The target is a DUF4375 domain-containing protein from Eubacteriales.

Target sequence: MLTEDWMMRQVDALARSIAYLVFQKESTGYVPAGAAEDAALDELHRRLLEKVNAGDIGGAEDLLFAESDPDDRRYLELAVDFYARLNDLTDAQLEAAGFGRDELEEGLRDMAGRFGVSLL

Starting binder: NNEILIKILQPLYFALRPQLQELRKRRAARKAAGADSEEDAEEDERDEAEIEILMRLVFRFRRMLFALQ

In silico complex, binder last:
Amino acid sequence: MLTEDWMMRQVDALARSIAYLVFQKESTGYVPAGAAEDAALDELHRRLLEKVNAGDIGGAEDLLFAESDPDDRRYLELAVDFYARLNDLTDAQLEAAGFGRDELEEGLRDMAGRFGVSLL
Amino acid sequence: NNEILIKILQPLYFALRPQLQELRKRRAARKAAGADSEEDAEEDERDEAEIEILMRLVFRFRRMLFALQ
């Protein structure tokens, strides 16, 4: 439908805008660094993907909000990766997990807002 | 008092969010089963209306909790 395609493009545009304007990146991915000072970020990334793979997308989003430190913008980089991965799922996959594509834009905007980033 | 508001809003958020998730799963299950009767369409319409209401509440409460923290 038009609304699903439009929603997917809006999330993609928002995620890429944050990656470009805040992180000077052309991609939305988070790459685990493996360094000791990045251990909390890397562990959160792993836990988020684990929950998504288990079909607990809502729980993954709640974990992201609970564990993100708004004073450390690397958590926003992680969040951009998270929402971009969810945006790659089909509507059927999202809905089967109890999550809506319409929740992705709202979640990413709420997360960006926690870091003082407002786009549009 | 932010602490009091958080103690009120947080339980509401965590009570409503599973309800939203369950409605979406129920709709997805009907679609996966190929359920396309007139009764299924009516249930889909009711679920969509309730999903919209719950989404607005859940997003509102999350934004308020963020602003209080």

Every structure and outcome here is a computer prediction, and none has been measured at the bench.

The first mutant carries A28W and M55Y, where the binder's A28 rests against target E95 and its M55 against target D102. It is predicted to bind more tightly and becomes the incumbent. The tryptophan spreads across target A92, E95 and A96, while the tyrosine touches D102 and E103 and hydrogen-bonds to E106. Larger rings probably cover more surface, though either could be responsible.

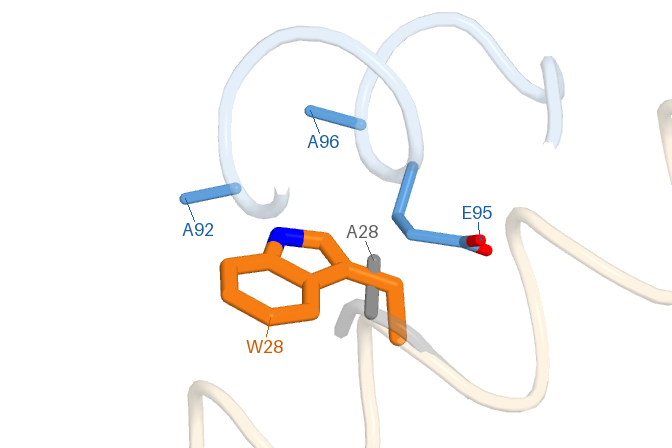
A28W, with the old side chain in gray, the new one in orange, and target A92, E95 and A96 in blue. The close-ups each come from a single predicted structure, whose polar contacts are dashed; a bond that most other predictions lack is treated as absent in the text.

Next come R56P and F59L in the binder's second helix. R56 has no consistent partner, while F59 lies against target E103 and E106. Predicted affinity is lower. The leucine keeps only E106 and the proline makes no lasting contact. Proline tends to disrupt helices, making it the likelier culprit.

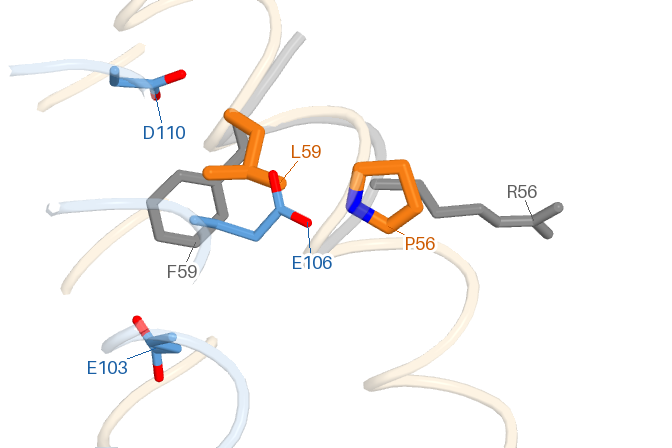
F59L and R56P, with target E103, E106 and D110.

R17K, Y55Q and F59Y alter an arginine that forms salt bridges with target E61, D62 and E103, and the rings covering D102, E103 and E106. Predicted binding is about the same, so the incumbent stays. The lysine pairs with target E61 and D62 and hydrogen-bonds to the G58 backbone; the glutamine bonds to D102 and the new tyrosine to E103. These gains may offset the lost contacts.

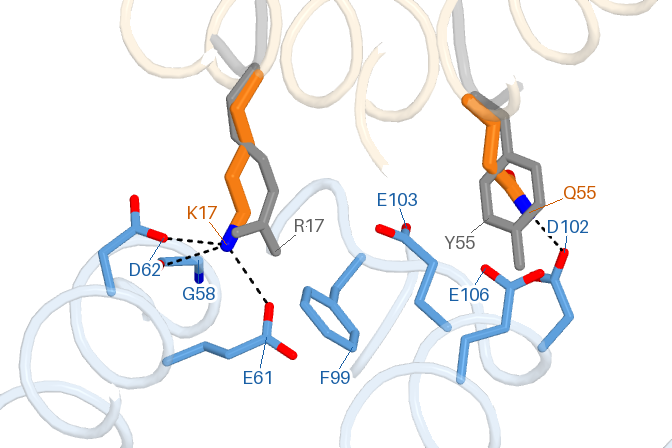
R17K and Y55Q, with target G58, E61, D62, D102, E103 and E106.

Y13H replaces a tyrosine hydrogen-bonded to target D62, and F66Y a ring nestled against target F65, D110 and R114. The pair is expected to make little difference and is not kept. Histidine preserves the hydrogen bond, and the new tyrosine trades target D110 for A66, so both seem to do much the same jobs as before.

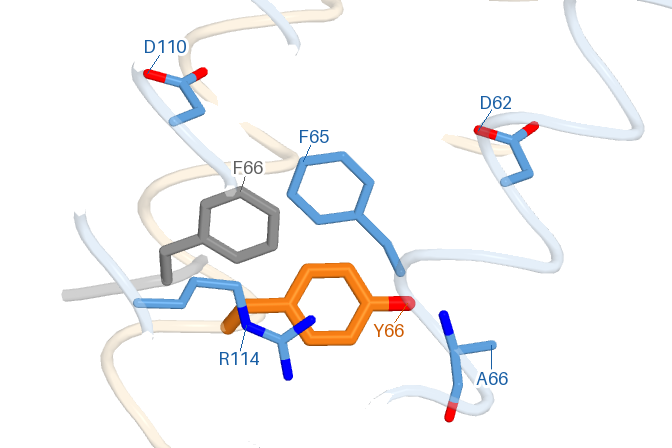
F66Y, with target F65, A66, D110 and R114.

R17K returns alongside K25R and L65I. Binder R17 pairs with target E61, D62 and E103, K25 leans on target A97 and G98, and L65 has no regular contact. This mutant is predicted to strengthen binding and takes over as the incumbent. K17 again holds target E61, D62 and the G58 backbone, while R25 adds a hydrogen bond to the backbone of target A97. That bond may help, but no substitution is tested alone.

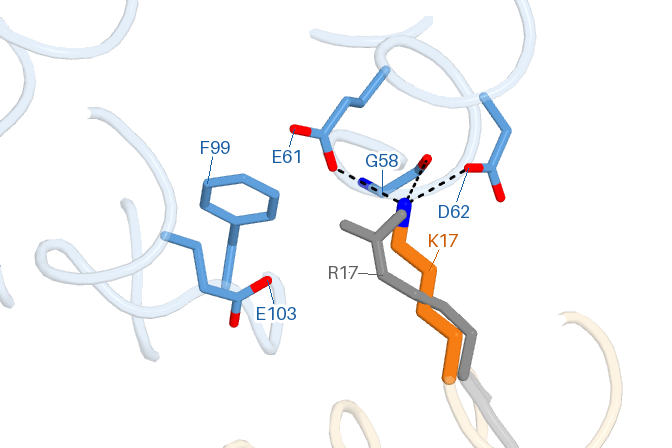
R17K, with target G58, E61, D62 and E103.

Another mutant combines W28A, F59E and R62K. The tryptophan covers target A92, E95 and A96, the phenylalanine meets E103 and E106, and the arginine bridges E61 and D110 while touching F65. Predicted affinity is far lower. The alanine loses target A92, the lysine loses D110, and the glutamate sits near E103, E106 and D110. Repulsion between acids probably compounds the losses.

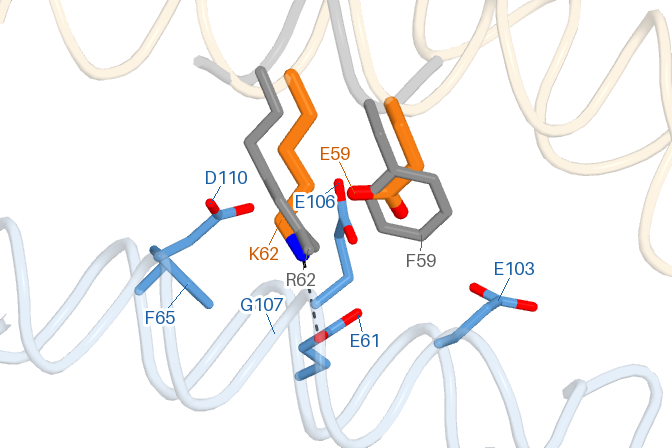
R62K and F59E, with target E61, F65, E103, E106 and D110.

E45A and F59L change a binder glutamate with no stable partner and the ring beside target E103 and E106. Together they are predicted to boost binding, and both are carried forward. The leucine touches only target E106, and binder Y55 loses target D102, so contacts do not explain the gain. Shedding a negative charge may suit this acidic site. The result also supports blaming proline for the earlier setback with F59L.

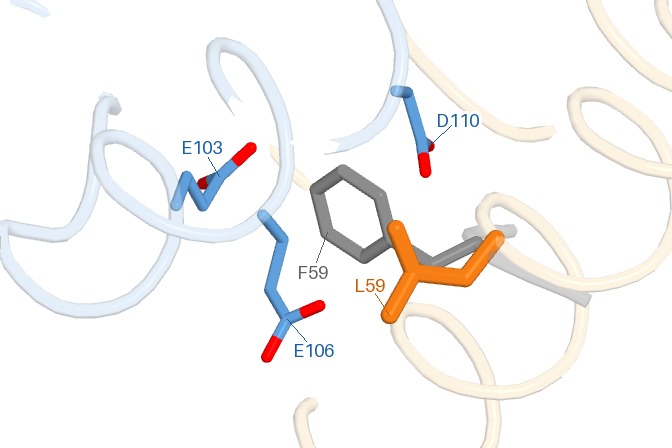
F59L, with target E103, E106 and D110.

L9I and R60A affect binder residues that do not consistently touch the target. The mutant is predicted to bind more weakly. Neither replacement finds a partner, and binder F66 slips off target D110. The cause is unclear, though altered helix packing or reduced positive charge could contribute.

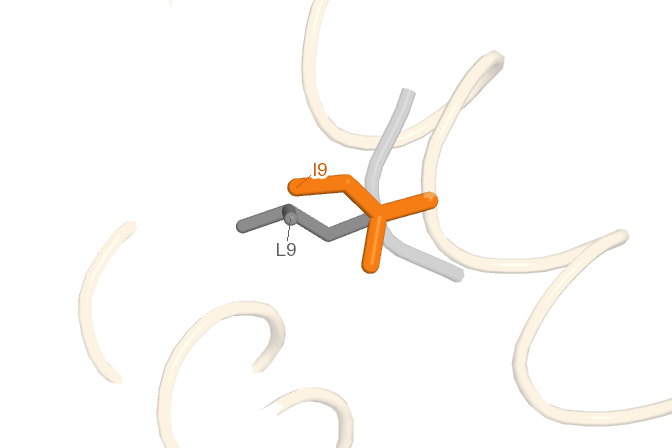
L9I in the binder, with no target residue near enough to draw.

L20H, L59V and R63L come next. Binder L20 grazes target E103, L59 rests on target E106, and R63 forms salt bridges with target E106 and D110. The combination is expected to hurt badly. Histidine still only brushes E103 and valine still meets E106, but L63 merely lies against D110. The missing salt bridges are a plausible cause.

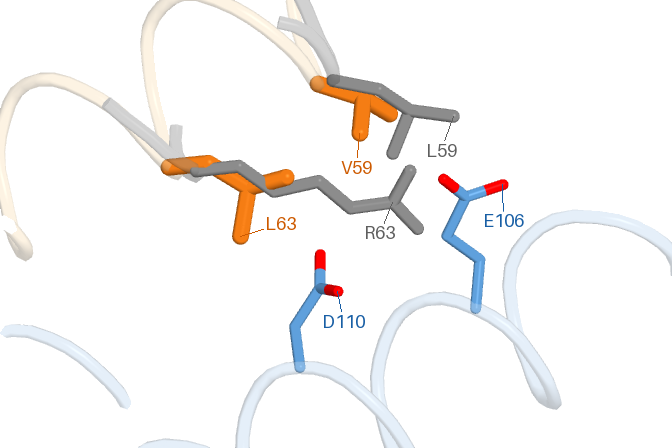
R63L and L59V, with target E106 and D110.

R62L removes the arginine linking target E61 and D110, while F66R replaces the ring against target F65, D110 and R114. This is predicted to diminish binding sharply, and the binder cannot be placed reliably enough to read new contacts. Leucine cannot form salt bridges, and an arginine near target R114 might be repelled.

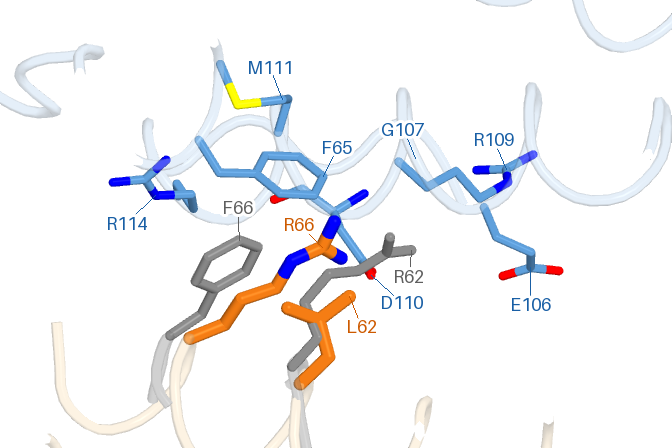
F66R and R62L overlaid on the incumbent's pose, with target F65, D110 and R114.

Y13L, Q21R and Y55E change residues that contact target D62, G98 and E103, respectively. The mutant is predicted to bind far more weakly, and its position on the target is uncertain. Leucine cannot hydrogen-bond to D62 as tyrosine does, and the glutamate would probably face other acids.

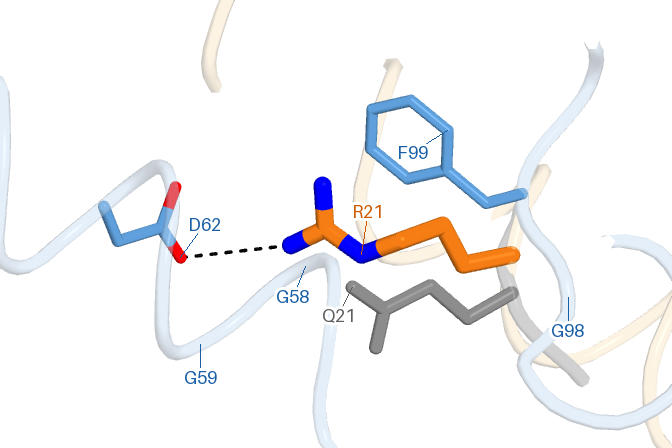
Q21R, with target G58, D62, G98 and F99.

Y13G, K17S and Y55T shorten the binder's side chains around target G58, E61 and D62, and the one against E103. Predicted affinity is much lower, with no dependable bound arrangement. The smaller residues probably cannot reach the old partners, and glycine may loosen the first helix.

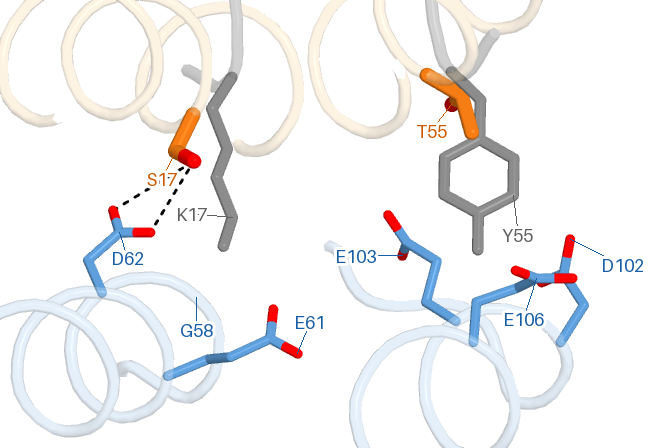
K17S and Y55T, with target G58, E61, D62 and E103.

K17R, L20K and L59I replace the lysine holding target G58, E61 and D62, and the leucines near E103 and E106. They are predicted to weaken binding greatly. K20 gains a salt bridge to target E103 and a hydrogen bond to the G98 backbone, but R17 lacks the link to target E61. Binder R24 and R27 also lose contacts, and binder R62 approaches the positive target R114. The new side chains may shift the whole interface unfavorably.

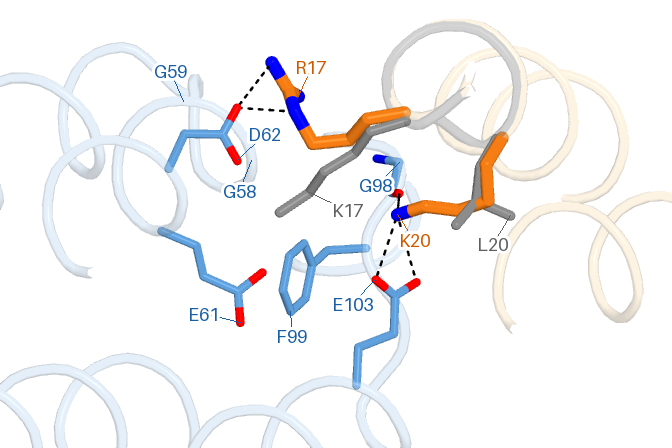
K17R and L20K, with target G58, E61, D62, G98 and E103.

R62Y and F66D revisit the arginine between target E61 and D110 and the ring beside target F65, D110 and R114. The pair is expected to hurt severely, and no trustworthy complex emerges. Giving up salt bridges and aromatic packing while putting an acid near D110 is a likely explanation.

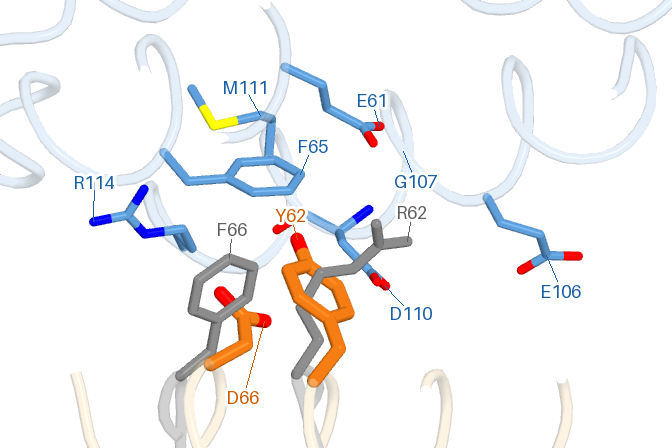
R62Y and F66D superimposed on the incumbent's pose, with target E61, F65, D110 and R114.

Y13F and K17Y both alter partners of target D62, with the lysine also holding E61 and G58. Predicted affinity falls steeply, and the new contacts are too uncertain to describe. Removing both the hydroxyl at binder position 13 and the charge at 17 probably leaves these acids poorly matched.

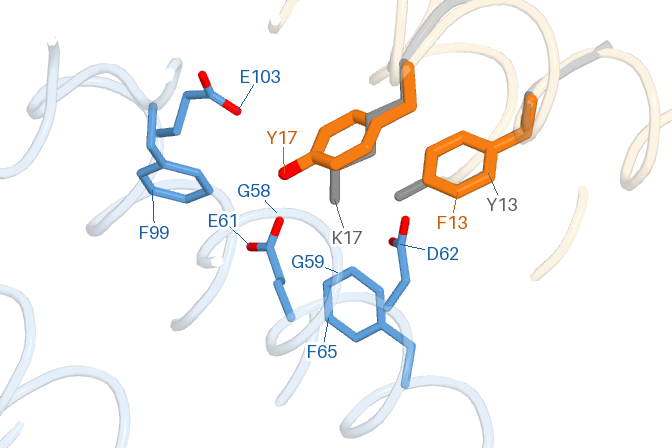
K17Y and Y13F placed on the incumbent's pose, with target G58, E61 and D62.

L59K and R62I replace the leucine on target E106 and the arginine that bridges E61 and D110 beside F65. Predicted affinity is essentially unchanged, and the incumbent remains. I62 keeps target F65, K59 takes over a salt bridge to target D110, and binder Y55 and R56 gain polar contacts with target E106. A relocated positive charge seems to compensate for the missing arginine.

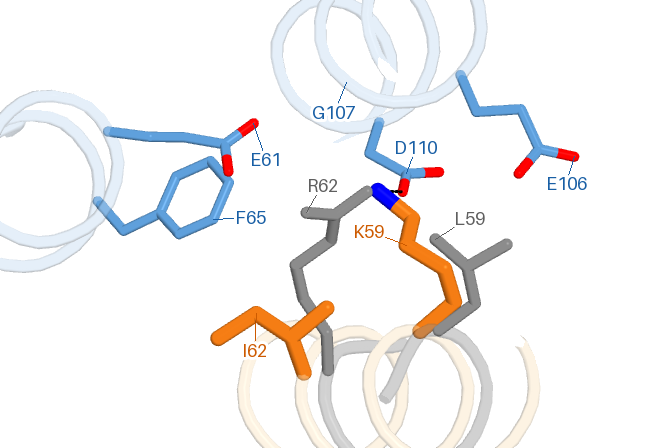
R62I and L59K, with target E61, F65, E106 and D110.

The best design overall carries R17K, K25R, A28W, E45A, M55Y, F59L and L65I. It is predicted to bind far more tightly than the start, with a confidently modelled interface.

Final binder: NNEILIKILQPLYFALKPQLQELRRRRWARKAAGADSEEDAEEDARDEAEIEILYRLVLRFRRMIFALQ

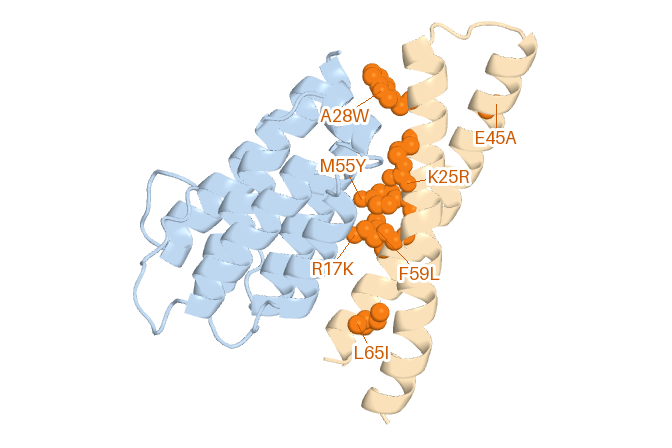
The final complex, with the target in pale blue, the binder in pale orange, and side chains that differ from the start as orange spheres.

The predictions favor a binder that meets this acidic surface with well-placed positive charges, flanked by aromatic rings. On the first helix, that means a hydrogen-bond donor at 13 for target D62, a basic residue at 17 for E61 and D62, and a broad ring at 28 over A92, E95 and A96. Binder R24 and R27, never varied, supply salt bridges around target E95, with R24 also reaching D102 and E103.

On the second helix, they favor tyrosine at 55 against target E103, leucine at 59 against E106, arginine at 63 for E106 and D110, and an aromatic ring at 66 beside F65 and R114. Arginine at 62 suits target E61 and D110, although isoleucine is tolerated alongside lysine at 59.

The predictions disfavor mutants with acids at binder positions 55, 59 or 66, proline within a helix, or salt bridges removed without replacement. Extra positive charge is no guarantee, as the mutant containing L20K shows. Because the substitutions always come in groups, each of these preferences remains an inference.